# Fitting a nanobody to a Vagococcus post-transcriptional regulator

The starting nanobody rests its CDR2 along a loop of the target, a post-transcriptional regulator from Vagococcus carniphilus. CDR3 and part of CDR1 lie against a target helix, and CDR1 also reaches the target's C-terminus.

Target: MTKISRTKRWLLKSVVKDWLNNLASNGYQGVTENDVWEYLCEYRWKKSSPETIALIKEDIEKMTPNEFFDYQQMKAMMTNDCQNIDDLM

Starting nanobody: QVQLQESGGGLVQAGGSLRLTCALSERTSGILELGWFRQPPGKEREFVASLATRSTIKHYTDSVKGRFTISRDNAENTLYLQMNSLKTEDTAVYYCAAAKRLAFSDIGKYDYWGQGTQVTVSS

Predicted starting complex, target first:
């Protein structure tokens, strides 16, 4: 699990917002900045993150909705296995 | 094996509102997404809206954004579609559907289907 400093998150806030705005323009709602940072830090950059702000920005800009949603599905299946009552239908 | 049953369809004038209800037979741990589809007269079944069951993520087709709202009530095991500002092109049989994976607009990923409820919007 890779951790990103608060300073880096602050500097990259607009890049993440732009990525989310594009997702919203395609009809998706309810995805937050924290969802994106969770995906980046706990999955995409699990072993290591890009070394510089410029490289991090480039990687976020290359991230596809499919990659992000594949992670969301994996997370949902793992939580379902823990039998959280709020997640049962 | 989840059973789905739609209700709330009917005849409504353009500009009006209607709320569709989909009752699910039981909770299942395997359902990750719920959705509404519709089949206009003489056309293929098309996506309307979907809701992820394990997050706040929702997805709408462009023609209904701002007019339709998908929601659910876990306590009553019920999915809703609130349809406002209805147009004659919204006339269709509406189906609710459930998927064991995130499906969004991908009709082929929905595993369980209701029998449909007719919505007719008159001018």
């Amino acid at each position: 699990m890779t951790k990103i400093s608060r300073t880096k998150r602050w500097l990259l806030k607009s890049v993440v917002k732009d990525w989310l705005n594009n997702l919203a323009s395609n009809g998706y709602q309810g995805v937050t900045e924290n969802d994106v940072w969770e995906y980046l830090c706990e999955y995409r950059w699990k072993k290591s993150s890009p070394e510089t702000i410029a490289l991090i920005k480039e990687d976020i800009e290359k991230m596809t909705p499919n990659e992000f949603f594949d992670y969301q599905q994996m997370k949902a299946m793992m939580t379902n296995d823990c039998q959280n009552i709020d997640d049962l239908m | 094996q989840v059973q789905l049953q739609e209700s709330g369809g009917g005849l409504v004038q353009a500009g009006g509102s209607l709320r569709l209800t989909c009752a699910l037979s039981e909770r299942t741990s395997g359902i990750l997404e719920l959705g509404w589809f519709r089949q206009p007269p003489g056309k293929e079944r098309e996506f309307v809206a979907s809701l992820a069951t394990r997050s706040t993520i929702k997805h709408y087709t462009d023609s209904v954004k701002g007019r339709f709202t998908i929601s659910r009530d876990n306590a009553e095991n019920t999915l809703y579609l609130q349809m406002n500002s209805l147009k004659t092109e919204d006339t269709a049989v509406y189906y609710c559907a459930a998927a064991k994976r995130l499906a969004f607009s991908d009709i082929g990923k929905y595993d369980y289907w209701g029998q449909g409820t007719q919505v007719t919007v008159s001018s």

All structures and binding outcomes here are computed predictions, with no measured affinities behind them. Numbering is sequential along each chain rather than by an antibody scheme. Every mutation is in the nanobody, and each variant is compared with the parent sequence, the best design so far.

## 1. R54Y and H59R

Problem: In CDR2, R54 packs against target A76 and N80, hydrogen-bonding to N80 and the A76 backbone. H59 rests on target G27 and Y28. What do R54Y and H59R do?

Solution: Predicted affinity falls sharply, and the variant cannot be placed reliably. Tyrosine may lack arginine's flexible hydrogen-bonding reach, though either mutation could be responsible.

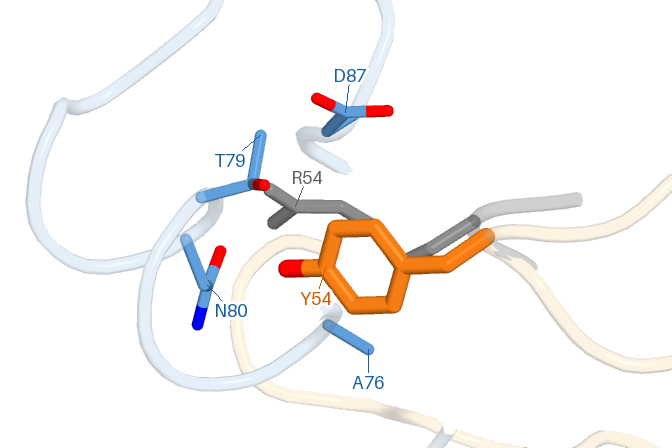
R54Y near target A76 and N80, overlaid on the parent's pose, with the old side chain gray, the new one orange and target residues blue. The close-ups each come from a single predicted structure, whose polar contacts are dashed; the text counts only contacts that most of the models share.

## 2. T56L and I57M

Problem: T56 hydrogen-bonds to the backbone of target G30, while I57 sits against target V31 and F69. How do T56L and I57M fare?

Solution: The pair is computed to be strongly unfavorable, leaving the binding geometry uncertain. Leucine has no hydroxyl and methionine is floppier than isoleucine, but their effects cannot be separated.

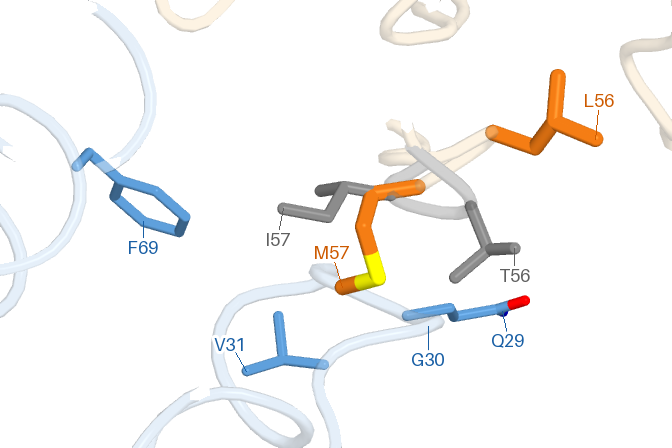
T56L and I57M near target G30, V31 and F69, overlaid on the parent's pose.

## 3. R27K and I57L

Problem: R27 in CDR1 lies against target M89, sharing a backbone hydrogen bond, and I57 covers target V31 and F69. What follows from R27K and I57L?

Solution: Predicted affinity falls, and no dependable pose emerges. Charge and hydrophobicity are preserved, so side-chain shape may matter at one site or both.

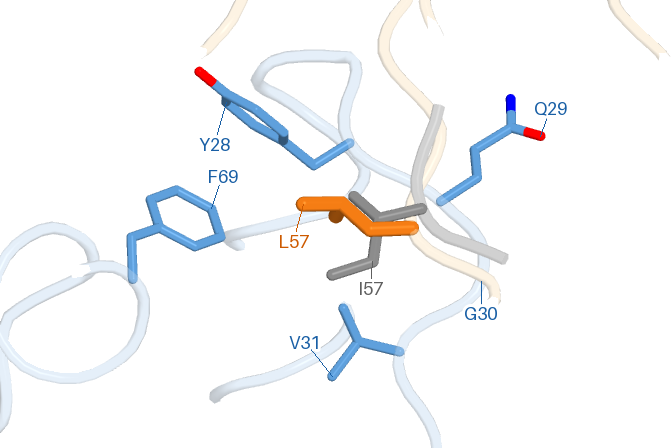
I57L beside target V31 and F69.

## 4. R54Y and H59Q

Problem: R54 grips target A76 and N80, and H59 meets target G27 and Y28. What happens with R54Y and H59Q?

Solution: This variant is computed to be highly unfavorable, with its placement unresolved. Two poor outcomes now share R54Y, casting suspicion on it, although both also remove H59.

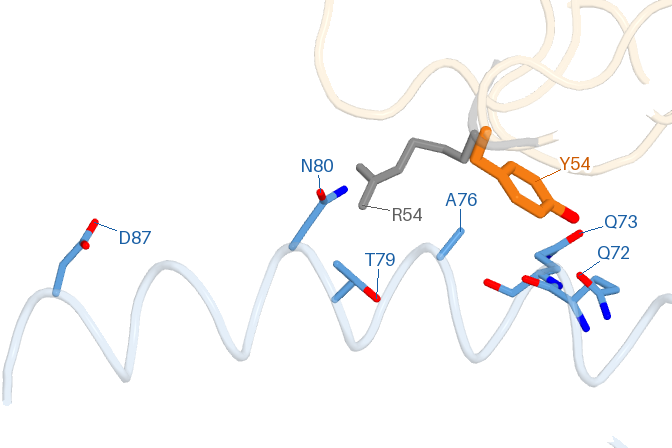
R54Y near target A76, T79 and N80.

## 5. G30V and L102G

Problem: The nanobody's G30 grazes target N80. L102 in CDR3 packs against target Q72 and Q73, and its backbone hydrogen-bonds to Q73. What do G30V and L102G bring?

Solution: Predicted affinity drops steeply, without a trustworthy pose. Glycine removes the leucine's packing surface, while valine may restrict CDR1.

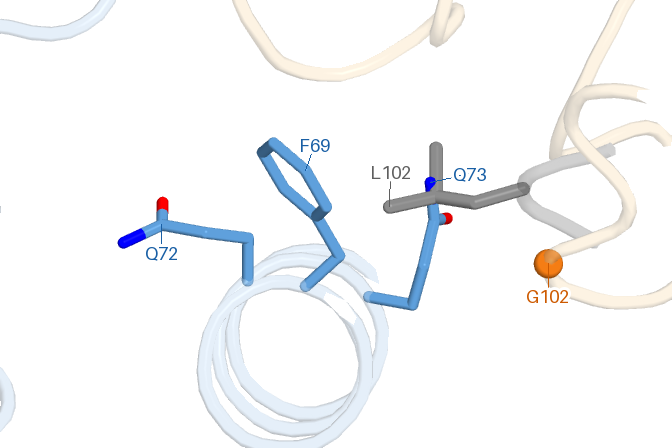
L102G opposite target F69, Q72 and Q73.

## 6. E26V and L32Q

Problem: In CDR1, E26 brushes target M89 and L32 leans on target A76. How does the nanobody respond to E26V and L32Q?

Solution: The change is computed to be unfavorable, and the docking is uncertain. Polar glutamine plausibly suits alanine's methyl group less than leucine does, but E26V may contribute.

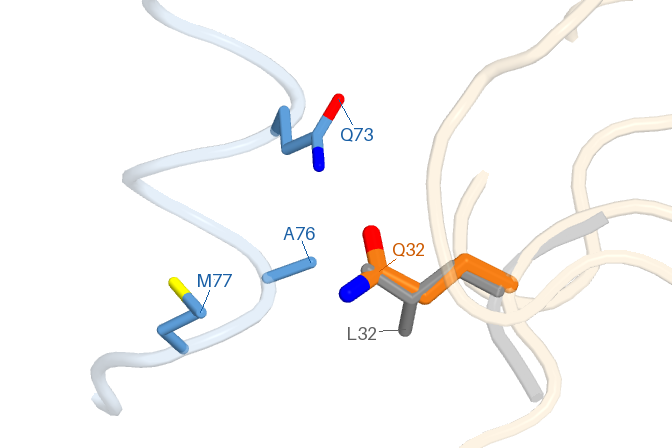
L32Q near target Q73, A76 and M77.

## 7. R27V and T53G

Problem: R27 contacts target M89, whereas T53 in CDR2 has no lasting target contact. What is the effect of R27V and T53G?

Solution: A large fall in affinity is predicted, with no settled arrangement. Valine may offer M89 less surface, or glycine may loosen CDR2.

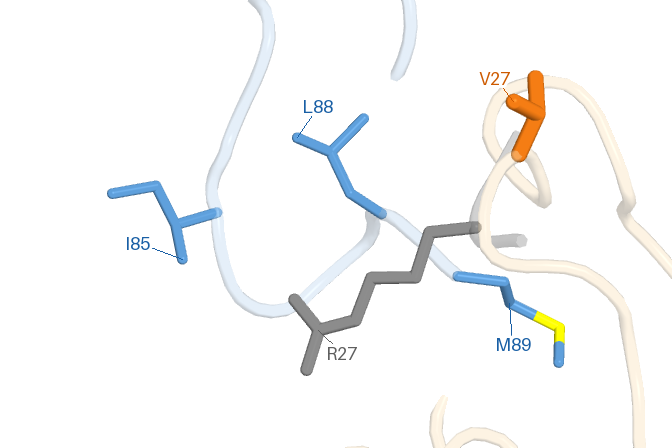
R27V near target L88 and M89, overlaid on the parent's pose.

## 8. K58Y and H59M

Problem: K58 shares a backbone hydrogen bond with target Q29, and H59 lies on target G27 and Y28. What comes of K58Y and H59M?

Solution: Predicted affinity rises sharply, and this variant becomes the parent sequence. Y58 keeps the backbone bond, adds a hydrogen bond to Q29 and packs against target Q29 and G30. M59 retains histidine's partners. Elsewhere, L102 reaches target F69, while framework Y60 loses its backbone bond to target G27 and its packing against Q29. A flat ring probably suits the exposed backbone around glycine, though neither mutation is tested alone.

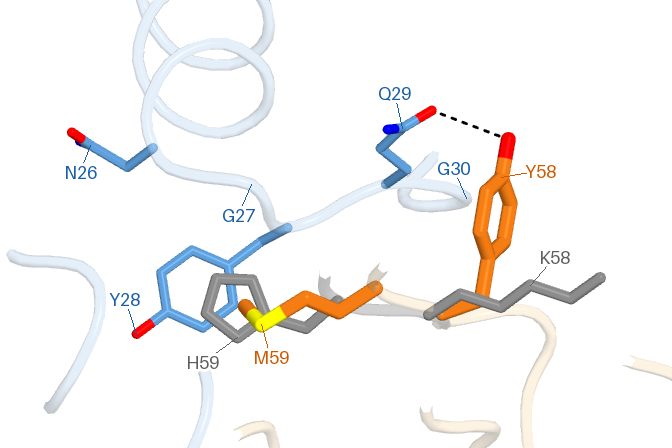
K58Y and H59M along target G27, Y28, Q29 and G30.

## 9. T56Y and M59T

Problem: T56 hydrogen-bonds to target G30, and M59 covers target G27 and Y28. Where do T56Y and M59T lead?

Solution: Together they are computed to be very unfavorable, and the pose is doubtful. A rigid ring may fit poorly at 56, or threonine may be too short at 59.

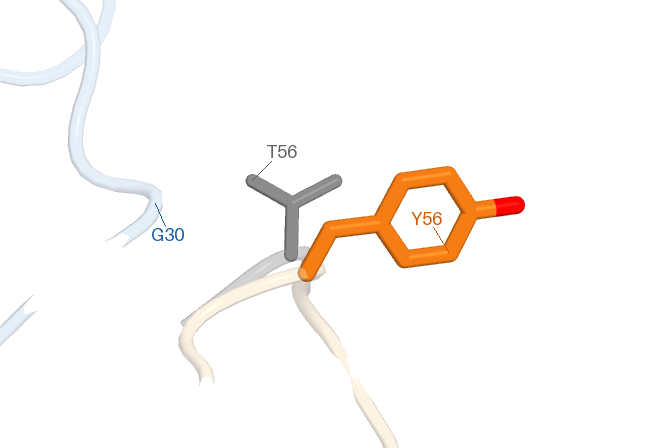
T56Y beside target G30, overlaid on the parent's pose.

## 10. I57Y

Problem: I57 makes nonpolar contact with target V31 and F69. What does I57Y do?

Solution: Predicted affinity rises, and I57Y joins the parent sequence. Y57 keeps both partners, extends its packing to target G30, D35 and Q72, and hydrogen-bonds to D35 and Q72. R54 also gains hydrogen bonding to the target's A76 backbone. Tyrosine seems to match a mixed site, its ring covering the hydrophobic part and its hydroxyl reaching the polar rim.

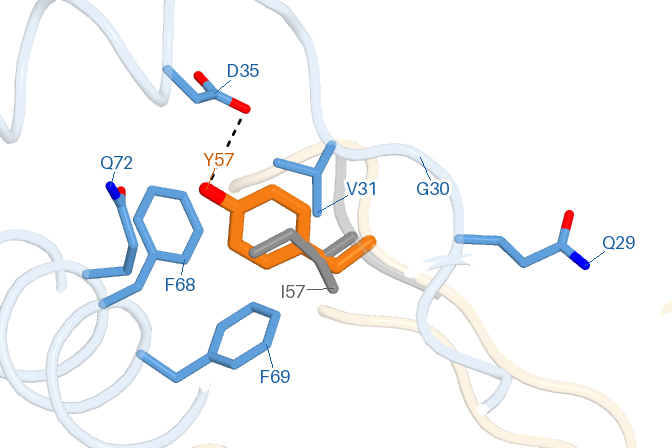
I57Y among target V31, D35, F69 and Q72.

## 11. R101S

Problem: R101 in CDR3 rests against target Q73. What difference does R101S make?

Solution: Predicted affinity is essentially unchanged, so the parent sequence stays. Serine only skims Q73, suggesting that arginine's packing and charge contribute little here.

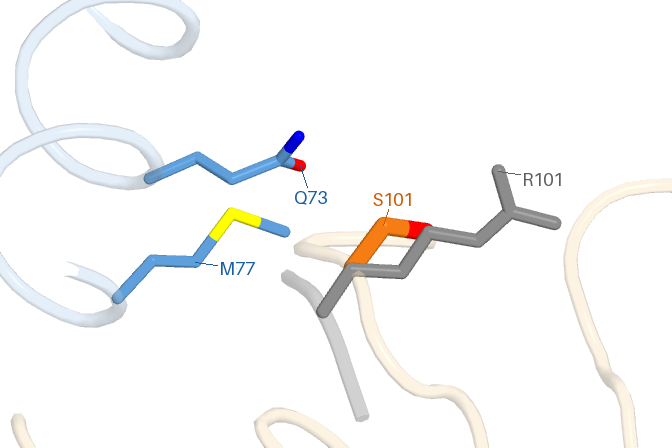
R101S near target Q73 and M77.

## 12. Y58P and L102F

Problem: Y58 lies over target Q29 and G30, with a backbone bond to Q29. L102 nestles against target F69, Q72 and Q73. How do Y58P and L102F fare?

Solution: Predicted affinity falls a long way, and no reliable complex emerges. Proline lacks both the aromatic ring and a backbone NH, which may disrupt pairing with Q29. Phenylalanine could also crowd the helix.

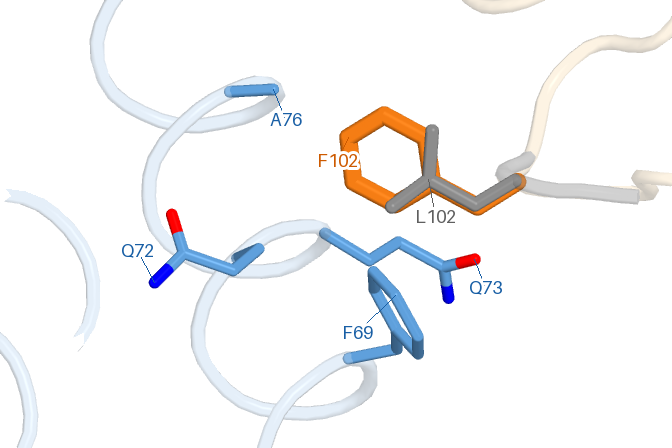
L102F near target F69, Q72 and Q73, overlaid on the parent's pose.

## 13. T53I and Y58S

Problem: T53 makes no persistent target contact, while Y58 covers target Q29 and G30. What results from T53I and Y58S?

Solution: The variant is computed to be strongly unfavorable. S58 keeps the backbone bond to Q29 but loses the packing, and I53 remains uninvolved. Y60 regains contact with Q29, while R54 loses hydrogen bonding to target A76. The ring at 58 probably supplies something the backbone bond cannot, although T53I might disturb CDR2.

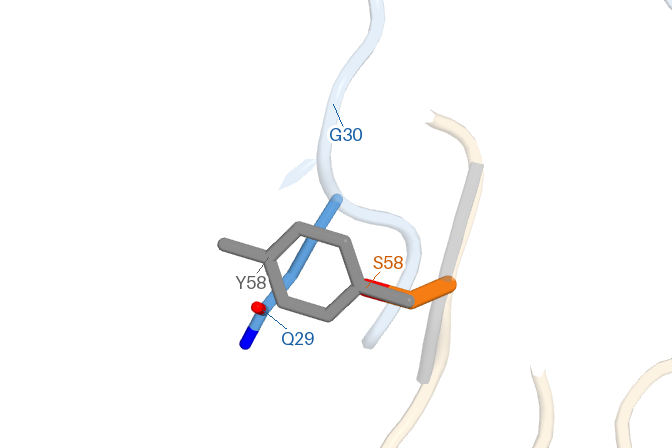
Y58S beside target Q29 and G30.

## 14. T56R and R101S

Problem: T56 hydrogen-bonds to the target's G30 backbone, and R101 meets target Q73. What happens with T56R and R101S?

Solution: The pair is computed to be roughly neutral and is not kept. R56 loses the bond and only brushes target Q29, G30 and T32, while S101 grazes Q73. Since R101S alone is neutral, threonine's hydrogen bond appears dispensable.

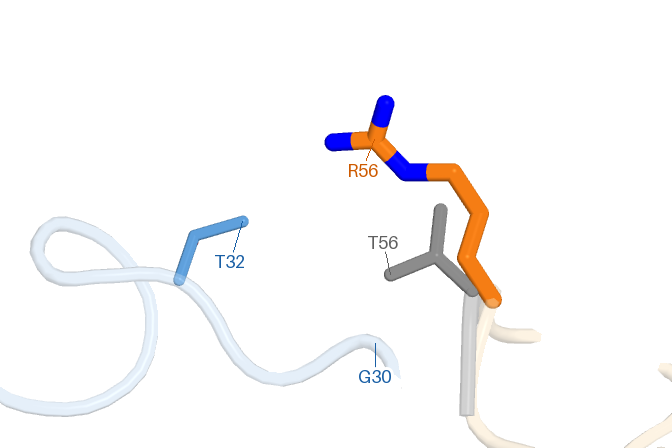
T56R near target G30 and T32.

## 15. K100R and R101S

Problem: K100 in CDR3 lightly touches target M77, and R101 lies against target Q73. What do K100R and R101S change?

Solution: Predicted affinity holds about level, leaving the parent sequence in place. Both new residues make only glancing contact, and L102 loses its packing against target F69. Exchanging positive residues at the interface's edge seems to matter little.

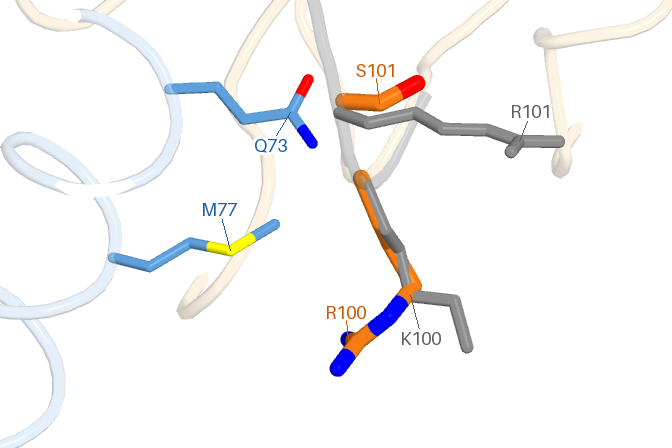
K100R and R101S near target Q73 and M77.

## 16. L34R and Y57R

Problem: L34 in CDR1 has no stable target contact. Y57 packs around target V31 and F69 and hydrogen-bonds to target D35 and Q72. What follows from L34R and Y57R?

Solution: Predicted affinity plunges, and the placement becomes unreliable. Arginine could in principle pair with D35, but may replace the ring's packing poorly. Position 34 probably faces the nanobody's core, where a charge could disturb folding.

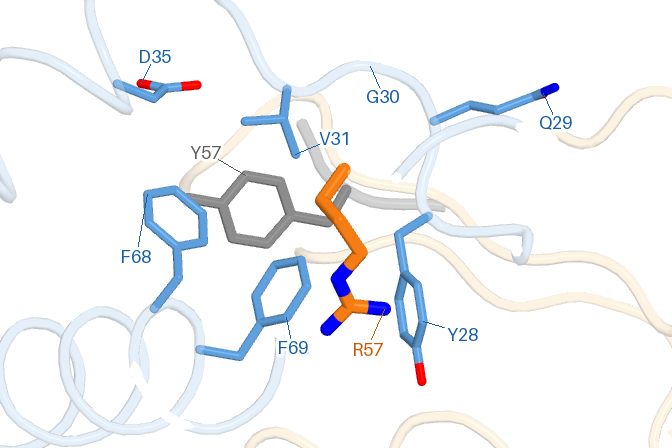
Y57R near target V31, D35 and F69.

## 17. E33A and T56R

Problem: E33 in CDR1 makes no sustained target contact, and T56 hydrogen-bonds to target G30. What is the effect of E33A and T56R?

Solution: The pair is computed to be favorable, and both mutations are kept. The pose shifts, with A33 still making no lasting contact and R56 just skimming target Q29 and G30. These contacts do not explain the gain. T56R appears neutral in variant 14, so E33A or the combination may act indirectly.

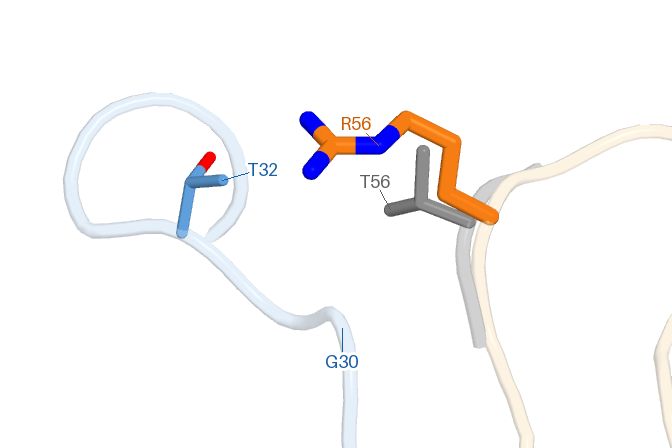
T56R beside target G30 and T32.

## What this target wants from a binder

The best design overall is variant 17, carrying E33A, T56R, I57Y, K58Y and H59M. Its predicted affinity is far above that of the start, and its interface is modelled with confidence.

Final nanobody: QVQLQESGGGLVQAGGSLRLTCALSERTSGILALGWFRQPPGKEREFVASLATRSRYYMYTDSVKGRFTISRDNAENTLYLQMNSLKTEDTAVYYCAAAKRLAFSDIGKYDYWGQGTQVTVSS

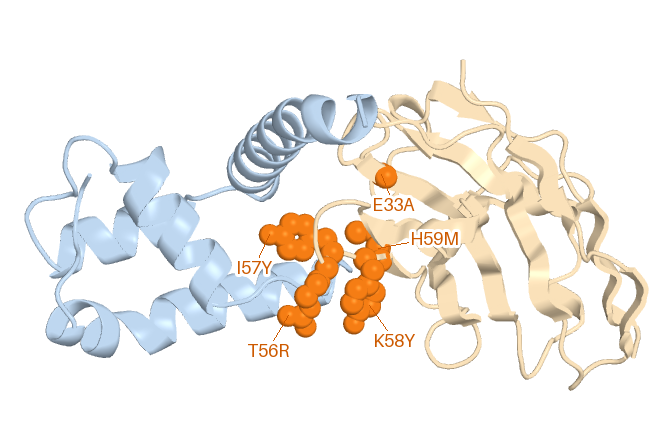
The final complex, with the target pale blue, the nanobody pale orange and side chains that differ from the start as orange spheres.

The predictions favor close CDR2 packing along the target loop from G27 to V31. Tyrosine at 57 has the clearest support, covering target V31 and F69 while hydrogen-bonding to D35 and Q72. The favored neighbors are tyrosine at 58, pairing backbones with target Q29 and covering G30, and methionine at 59, against target G27 and Y28.

On the helix, the predictions favor retaining R54 for polar contact with target N80, and leucines at 32 (against A76 and M77) and 102 (against Q72 and Q73). F104, never mutated, provides aromatic contact with target Y28 and F69. Positions 100 and 101 appear more tolerant, and position 56 accepts arginine.

The predictions discourage tyrosine at 54, a polar residue at 32, arginine at 34 or 57, serine or proline at 58, and glycine or phenylalanine at 102. Each of these warnings comes from paired mutations and remains tentative.